# Substitutions in a nanobody against a Lactococcus LXG domain-containing protein

The target is an LXG domain-containing protein from Lactococcus.

Target sequence: MKIKDNYERLQVRAGIDNVEKSLFETRTHLSGAISRTNFGSSGSKELQEAHTAFKAVDGLLYEATRELRDIEDMF

Starting nanobody, numbered sequentially along the chain: QVQLVETGGGLVQAGGSLRLSCAASGNTSSIDDMGWFRQAPGKQRELVAAITRSGKAYYADSVKGRFTISRDNTKGSVYLQMNSLKPEDTAVYYCAASPLLRTEGDAAYWGRGTQVTVSS

Backbone model:
């Protein structure tokens, strides 16, 4: 690692780790919401829309996690 | 295509240990994360552990302190050391791989699974 200040490096790494852990826990909870709404064509239109929205939110959290990994790889 | 092959499952007494192995073959250049999921009869497939190419590991709360995931990047293999096994650990264990692996929906590739049975 080429960071000039060891304290600053540790603060950045701790920040990344904490956010990634929170994203992992959030996606765990979101998996439950996706499962509880997974009725396919048997569900109402509103239920199908909620299911789709939960999956879309999960996709955003996936991409956020990818961005954190890209930041981590820079160090 | 990537092919994942699990080995090491079996029957073990409660309190015992098993070590699962998974070998990846094929075009693995896009695979960064590997891990293990398990599915007990009548239950949803759940994450047990995942590990990044750099060695950072994530565990389900139910297995923290008892299971250890590790990886050999030169062999393209991932391992799960399972200690202090309990009857509730009984399941089919699946190896999975993906660019990012945290949930079942993330997995790009699955193995066929290996049975782990823990008797009381």
């Amino acid at each position: 690692m080429k960071i000039k200040d060891n304290y600053e490096r540790l603060q950045v790494r701790a920040g990344i780790d904490n956010v990634e852990k929170s994203l992992f826990e959030t996606r765990t909870h979101l998996s439950g919401a996706i499962s509880r709404t997974n009725f396919g064509s048997s569900g109402s239109k509103e239920l199908q829309e909620a299911h789709t929205a939960f999956k879309a939110v999960d996709g955003l959290l996936y991409e956020a996690t990818r961005e954190l990994r890209d930041i981590e790889d820079m160090f | 295509q990537v092919q994942l092959v699990e080995t090491g499952g079996g029957l073990v007494q409660a309190g015992g240990s098993l070590r699962l192995s998974c070998a990846a073959s094929g075009n693995t250049s896009s695979i960064d994360d590997m891990g293990w999921f398990r599915q007990a009869p009548g239950k949803q497939r759940e994450l047990v552990a995942a590990i990044t190419r750099s060695g950072k590991a994530y565990y389900a709360d139910s297995v923290k302190g008892r299971f250890t995931i590790s990886r050999d990047n030169t062999k393209g293999s991932v391992y799960l050391q399972m200690n202090s096994l309990k009857p509730e650990d009984t399941a089919v264990y699946y190896c999975a791989a993906s660019p990012l692996l945290r949930t079942e929906g993330d997995a790009a590739y699955w193995g066929r699974g290996t049975q782990v049975t823990v008797s009381s």

All structures and outcomes described here are computed predictions, and none comes from an experiment.

## Trial 1: K56S/Y58P/T103D

The starting nanobody is our parent sequence. In its CDR2, K56 forms salt bridges with target D17 and E20, while Y58 hydrogen-bonds to target E20 and lies against F24. In CDR3, T103 rests on target R27.

Predicted binding is reduced, and the parent stays. The variant cannot be placed reliably on the target. Removing both the lysine's charge and the tyrosine's ring may weaken CDR2's hold, but the three effects cannot be separated.

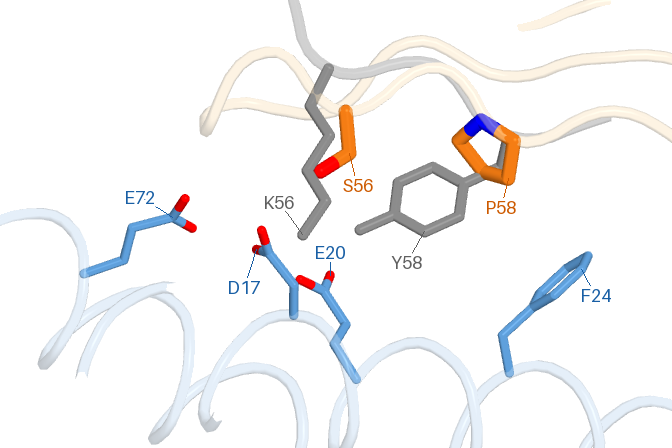
K56S/Y58P laid onto the parent's pose near target D17, E20 and F24, with old side chains gray, new ones orange and target residues blue. In every panel, a dashed line is a polar contact in that particular model; some don't hold up in repeat predictions, and the text doesn't count them.

## Trial 2: K56N

Here only binder K56 changes, trading the amine that pairs with target D17 and E20 for a shorter, neutral amide.

The result is a predicted loss, so lysine stays. No dependable pose emerges, which suggests that this parent relies on the lysine's charge or reach at the acidic patch.

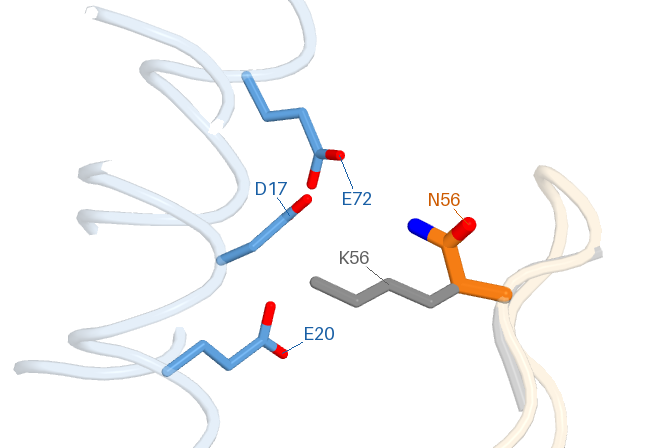
K56N laid onto the parent's pose, beside target D17, E20 and E72.

## Trial 3: Y58W

Binder Y58, which hydrogen-bonds to target E20 and leans on F24, becomes tryptophan.

Predicted affinity is lower, and the substitution is set aside. The binding geometry is uncertain. In this background, the larger ring may fail to make up for losing the tyrosine's hydrogen bond.

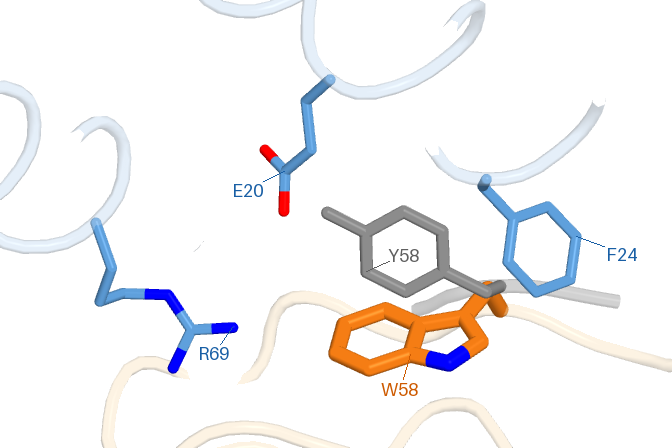
Y58W with target E20, F24 and R69.

## Trial 4: R102Q

R102, in the binder's CDR3, forms a salt bridge with target E20 and lies against F24, but also sits near the positive charge of target R69.

Glutamine gives a large predicted gain, and this variant becomes the parent sequence. Q102 keeps the contact with target F24 and lies along R27, hydrogen-bonding to it. Binder T103 also gains a hydrogen bond to R27, while the backbone of binder P99 loses its bond to R69. Relief of charge repulsion, together with the new bonds, probably outweighs the lost salt bridge.

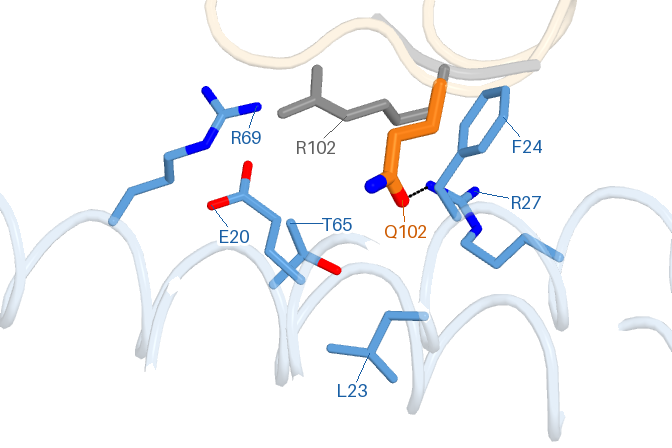
R102Q among target E20, F24, R27 and R69.

## Trial 5: Y58H/L101F/Q102M

In the parent, Y58 contacts target E20, K21 and F24, and Q102 engages target F24 and R27. Its CDR3 neighbor L101 has no lasting contact.

Predicted binding is sharply reduced, and the parent is retained. Without a trustworthy pose, the cause is unclear. A smaller ring at 58 and the loss of glutamine's hydrogen bond might loosen both loops, though L101F could also contribute.

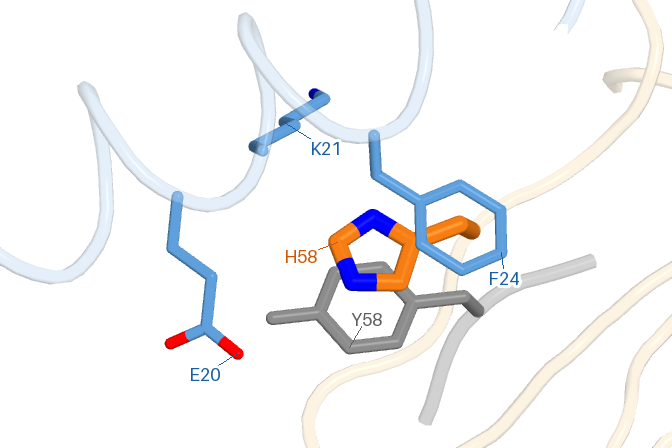
Y58H beside target E20, K21 and F24.

## Trial 6: Y58W/L100R/Q102D

Binder L100, in CDR3, nestles against target Y62, T65 and R66. It changes along with Y58, over target E20, K21 and F24, and Q102, beside target F24 and R27.

A large predicted loss leaves the parent in place. The nanobody adopts a different pose: W58 meets target D17, E20 and K21, R100 only grazes target Y62, and D102 holds no steady contact. The new charges seem to disengage this part of CDR3, perhaps partly because target R66 and R69 repel an arginine at 100.

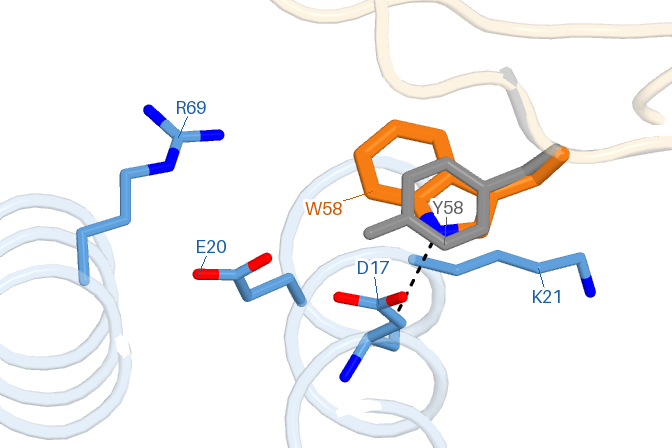
Y58W near target D17, E20 and K21, with the parent laid onto the new pose.

## Trial 7: K56N/Y58W/L100I

In this parent, K56 pairs with target D17, E20 and E72. Binder Y58 covers target E20, K21 and F24, and binder L100 sits against target Y62, T65 and R66.

Predicted binding is improved, and all three substitutions are carried forward. N56 hydrogen-bonds to target E20 and the D17 backbone, W58 lies on target F24, and I100 keeps leucine's partners. Binder P99 regains its bond to target R69 and binder Q102 reaches target T65, although binder T103 loses its bond to target R27.

K56N and Y58W were each unfavorable alone in the starting sequence, so context matters. They may suit each other, or depend on I100 or Q102.

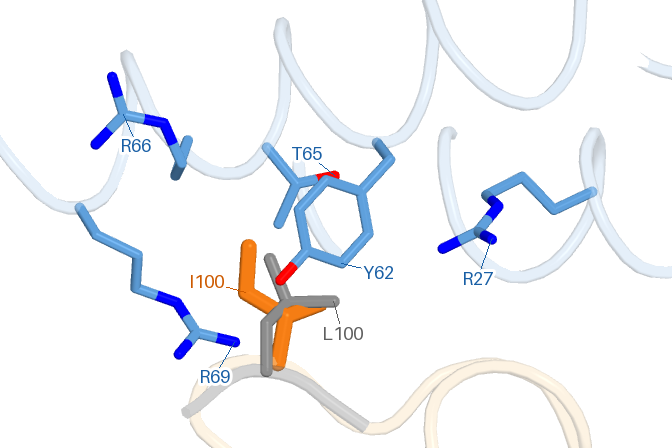
L100I surrounded by target Y62, T65, R66 and R69.

## Trial 8: A57S/Y59F/Q102M

In the binder's CDR2, A57 and Y59 only brush target K21 and F24, respectively. Binder Q102 touches target F24 and hydrogen-bonds to R27 and T65.

Predicted affinity is higher, making this the parent sequence. S57 and F59 remain peripheral, while M102 lies against target E20, L23, F24 and R27. A flexible, nonpolar chain reaching L23 and F24 plausibly repays the lost hydrogen bonds. Methionine is not tested alone, however, and it accompanied a large predicted loss with different partners in trial 5.

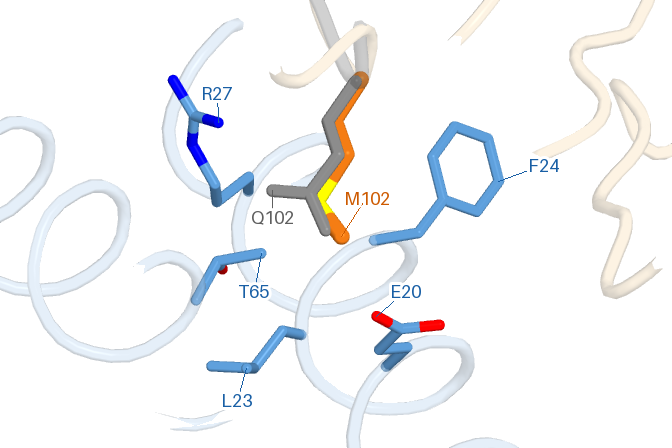
Q102M with target E20, L23, F24, R27 and T65.

## Trial 9: D32N/W58L/I100V

D32, in the binder's CDR1, makes glancing contact with target R69. Binder W58 rests on target E20 and F24, and binder I100 on target Y62, T65 and R66.

Predicted affinity is much lower, so none of these is kept. L58 and V100 retain their predecessors' partners, N32 meets target R69 and D73, and binder residues 52 to 54 gain contacts with target R69, E72 and D73. Meanwhile binder N56 lets go of target D17, and binder P99 loses its bond to R69. Smaller side chains may fit less snugly, but the contacts alone do not explain so large a drop.

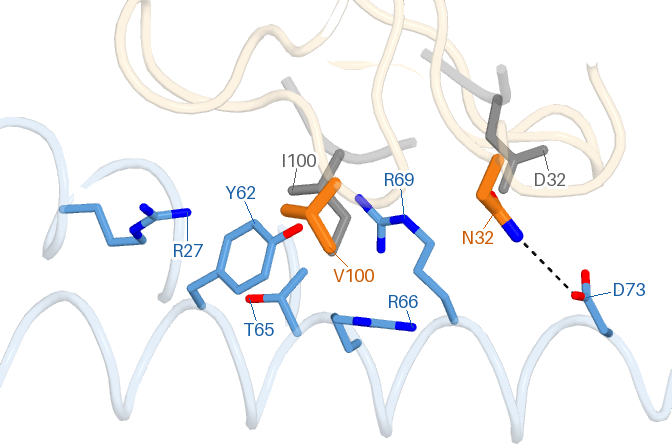
I100V and D32N with target Y62, T65, R66, R69 and D73.

## Trial 10: S57E/F59W/I100T

Binder S57 and F59 lie at the fringe, near target K21 and F24, whereas I100 is seated against target Y62, T65 and R66.

The combination brings a predicted loss and is dropped. E57 and W59 still make little contact. T100 touches target Y62 and T65 and hydrogen-bonds to R66, and binder N56 now leans on target K21. The new hydrogen bond may be poor compensation for isoleucine's nonpolar surface, although the other substitutions could matter too.

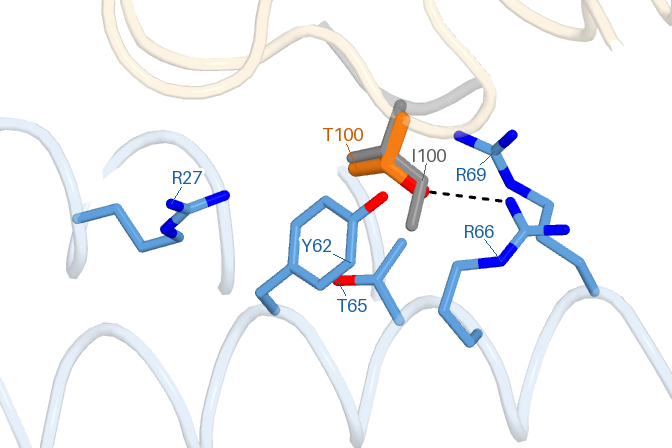
I100T beside target Y62, T65 and R66.

## Trial 11: T28I

Binder T28, a CDR1 residue with no persistent target contact, becomes isoleucine.

Predicted binding is essentially unchanged, and the parent keeps threonine. I28 does not engage the target either, so the position probably lies too far from the interface to matter much.

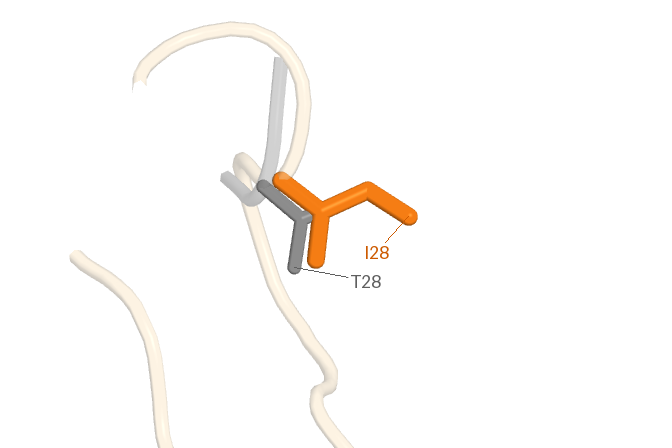
T28I, with no target residue near enough to be drawn.

## Trial 12: I100Y

An aromatic ring replaces the compact side chain of binder I100, which fits against target Y62, T65 and R66.

Predicted binding is greatly reduced, and isoleucine stays. The variant has no well-defined placement. Tyrosine is probably too bulky to sit against this helix without displacing CDR3.

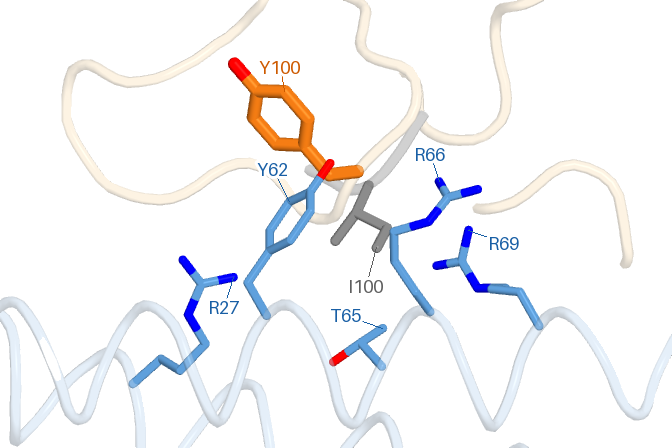
I100Y laid onto the parent's pose, among target Y62, T65 and R66.

## Trial 13: N56K/I100P/M102L

Binder N56 hydrogen-bonds to target D17, E20 and K21. In CDR3, I100 contacts target Y62, T65 and R66, while M102 spans target E20, L23, F24 and R27.

The predicted loss is large, and the parent stands. In a shifted pose, K56 forms salt bridges with target D17, E20 and E72. P100 touches target Y62 and makes a backbone hydrogen bond to R27, while L102 moves to target R27, S31, I34 and D58. Binder S54, P99 and T103 lose contacts. Proline may reshape CDR3 and draw residue 102 away from target F24, a cost the restored salt bridges apparently cannot cover.

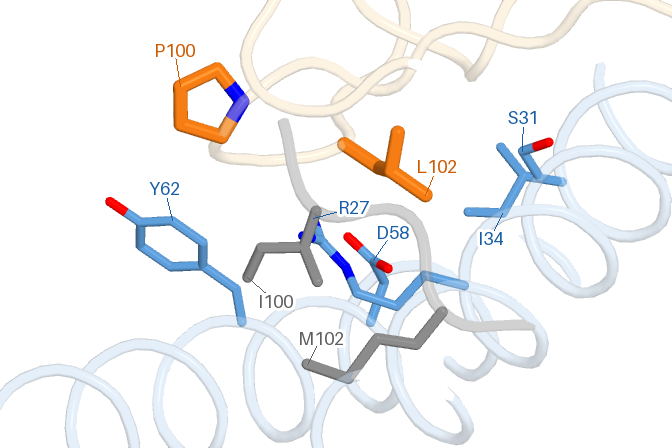
M102L and I100P near target R27, S31, I34, D58 and Y62, with the parent laid onto the new pose.

## Trial 14: I100K

Lysine introduces a positive charge where binder I100 meets target Y62, T65 and R66.

Predicted affinity falls steeply, and the substitution is discarded. No reliable complex is modelled. Lysine would bring its charge close to target R66 and R69 while giving up branched nonpolar packing, and either could be costly.

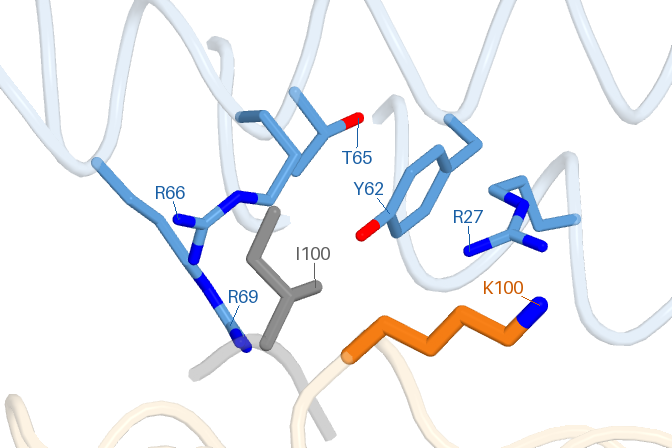
I100K with target Y62, T65, R66 and R69.

## Trial 15: N56D/W58K/D106Q

Binder N56 bonds to target D17, E20 and K21, and binder W58 covers target E20 and F24. In CDR3, D106 forms a salt bridge with target R27 and touches Y62.

Predicted binding is strongly reduced, so the parent is kept. The pose is unresolved, but each change has a plausible cost: D56 would face acidic residues, K58 removes the ring over target F24, and Q106 cannot form a salt bridge.

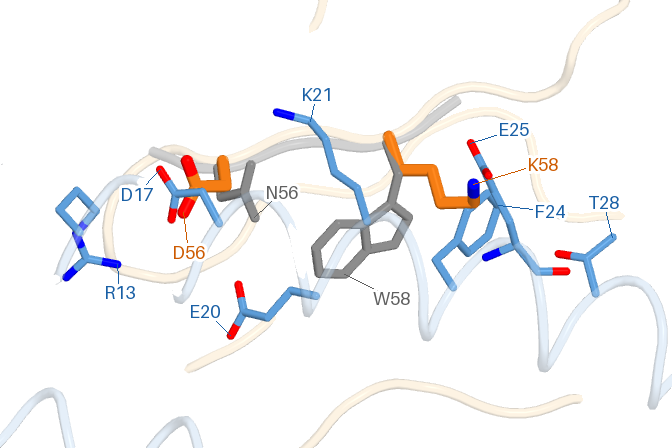
N56D/W58K laid onto the parent's pose, near target D17, E20, K21 and F24.

## Trial 16: N56Y/S57E/I100W

Aromatic rings replace binder N56, which bonds to target D17, E20 and K21, and binder I100, which rests on target Y62, T65 and R66. Binder S57, just within reach of K21, becomes glutamate.

This gives a large predicted loss and is not carried forward. With no convincing pose to inspect, crowding is only an inference, though tryptophan at 100 would be expected to share tyrosine's difficulty there.

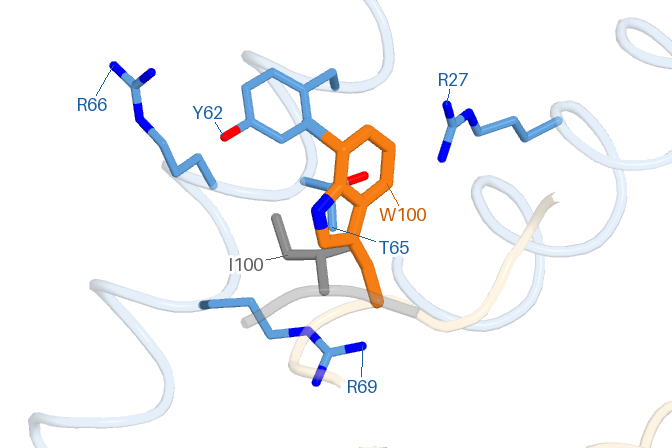
I100W among target Y62, T65, R66 and R69.

## Trial 17: D32L

Binder D32, which only skims target R69, becomes a nonpolar leucine.

Predicted affinity is far lower, and aspartate is retained. The pose shifts, and L32 finds no stable partner. So slight an original contact hardly explains the result. Aspartate may attract target R69 from a distance or help organize the binder's loops, and either role would fit trial 9, which also removed this charge.

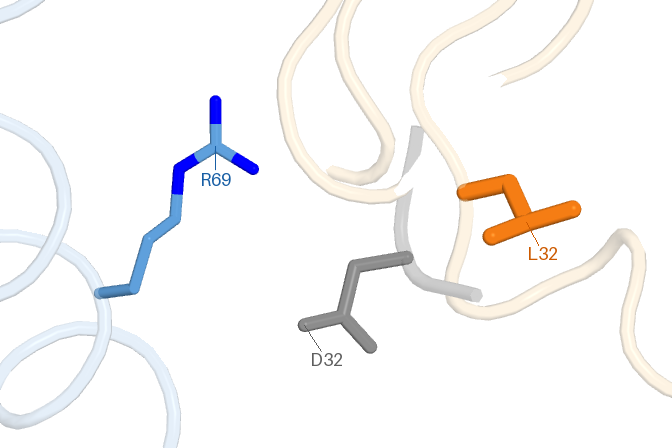
D32L beside target R69.

## Trial 18: D106S

Serine replaces binder D106, which pairs with target R27 and lies against Y62.

A large predicted loss follows, leaving the parent as it is. The variant cannot be positioned with confidence. A short, neutral side chain cannot keep the salt bridge, which likely anchors CDR3, and the result with D106Q in trial 15 is consistent with that.

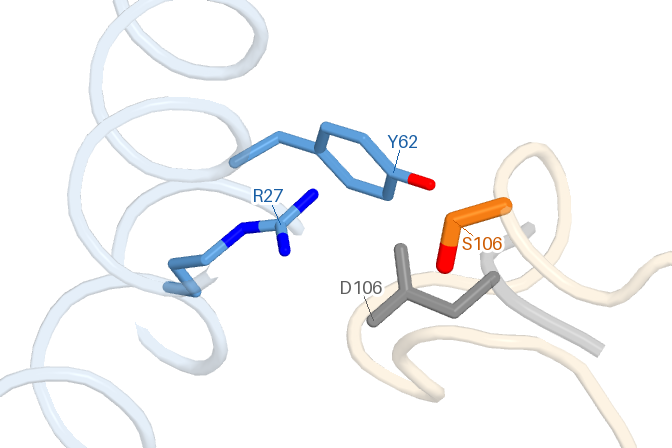
D106S with target R27 and Y62.

## Trial 19: I100D

Aspartate puts a negative charge where binder I100 contacts target Y62, T65 and R66.

Predicted binding is severely reduced, and isoleucine remains. No clear pose emerges. Despite the nearby target arginines, stripping water from a carboxylate and losing nonpolar contact probably cost too much. With lysine also disfavored, this site appears to select for shape and hydrophobicity.

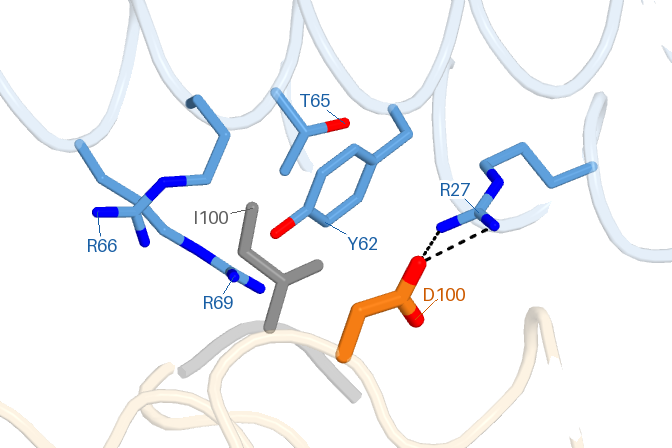
I100D near target Y62, T65, R66 and R69.

## The best design

The best design is the parent sequence from trial 8. It differs from the start by K56N/A57S/Y58W/Y59F/L100I/R102M, and has much improved predicted binding and a confidently modelled interface.

Final sequence: QVQLVETGGGLVQAGGSLRLSCAASGNTSSIDDMGWFRQAPGKQRELVAAITRSGNSWFADSVKGRFTISRDNTKGSVYLQMNSLKPEDTAVYYCAASPILMTEGDAAYWGRGTQVTVSS

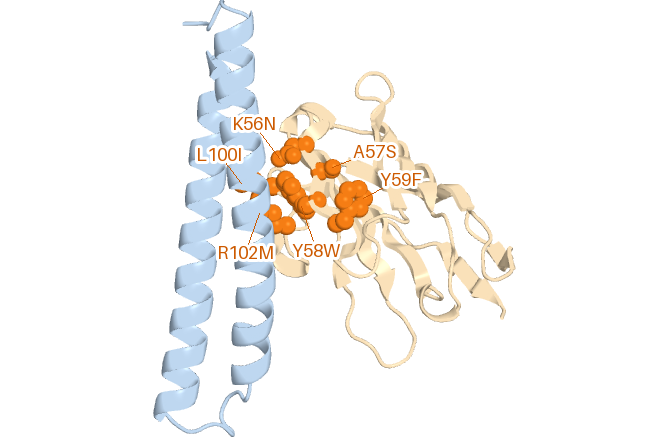
The whole final complex, with the target pale blue, the binder pale orange and side chains that differ from the start as orange spheres.

## What this target wants from a binder

The predictions favor a CDR3 that lays uncharged side chains against the target's helices. Binder position 100 suits a medium-sized aliphatic residue, isoleucine or leucine, against target Y62, T65 and R66. At binder position 102, replacing arginine with glutamine gives the clearest predicted gain, and methionine, in the final combination, reaches target L23 and F24.

In CDR2, the favored pairing is asparagine at 56, hydrogen-bonding to target D17, E20 and K21, with tryptophan at 58 over target F24, which framework L47 also touches. This preference depends on context, since neither substitution helps alone in the starting sequence. Binder positions 57 and 59 stay peripheral.

The predictions also favor keeping acidic residues near the target's arginines: binder D106 at target R27, and binder D32 near target R69. Binder D33 and the P99 backbone also engage R69, and binder S54 bonds to target R13, though these three positions are untested.

The changes to avoid are charged or aromatic residues at binder position 100, arginine at 102, and loss of the aspartate at 32 or 106. Extra salt bridges are no guarantee of a predicted gain, particularly when the nonpolar contacts move or shrink.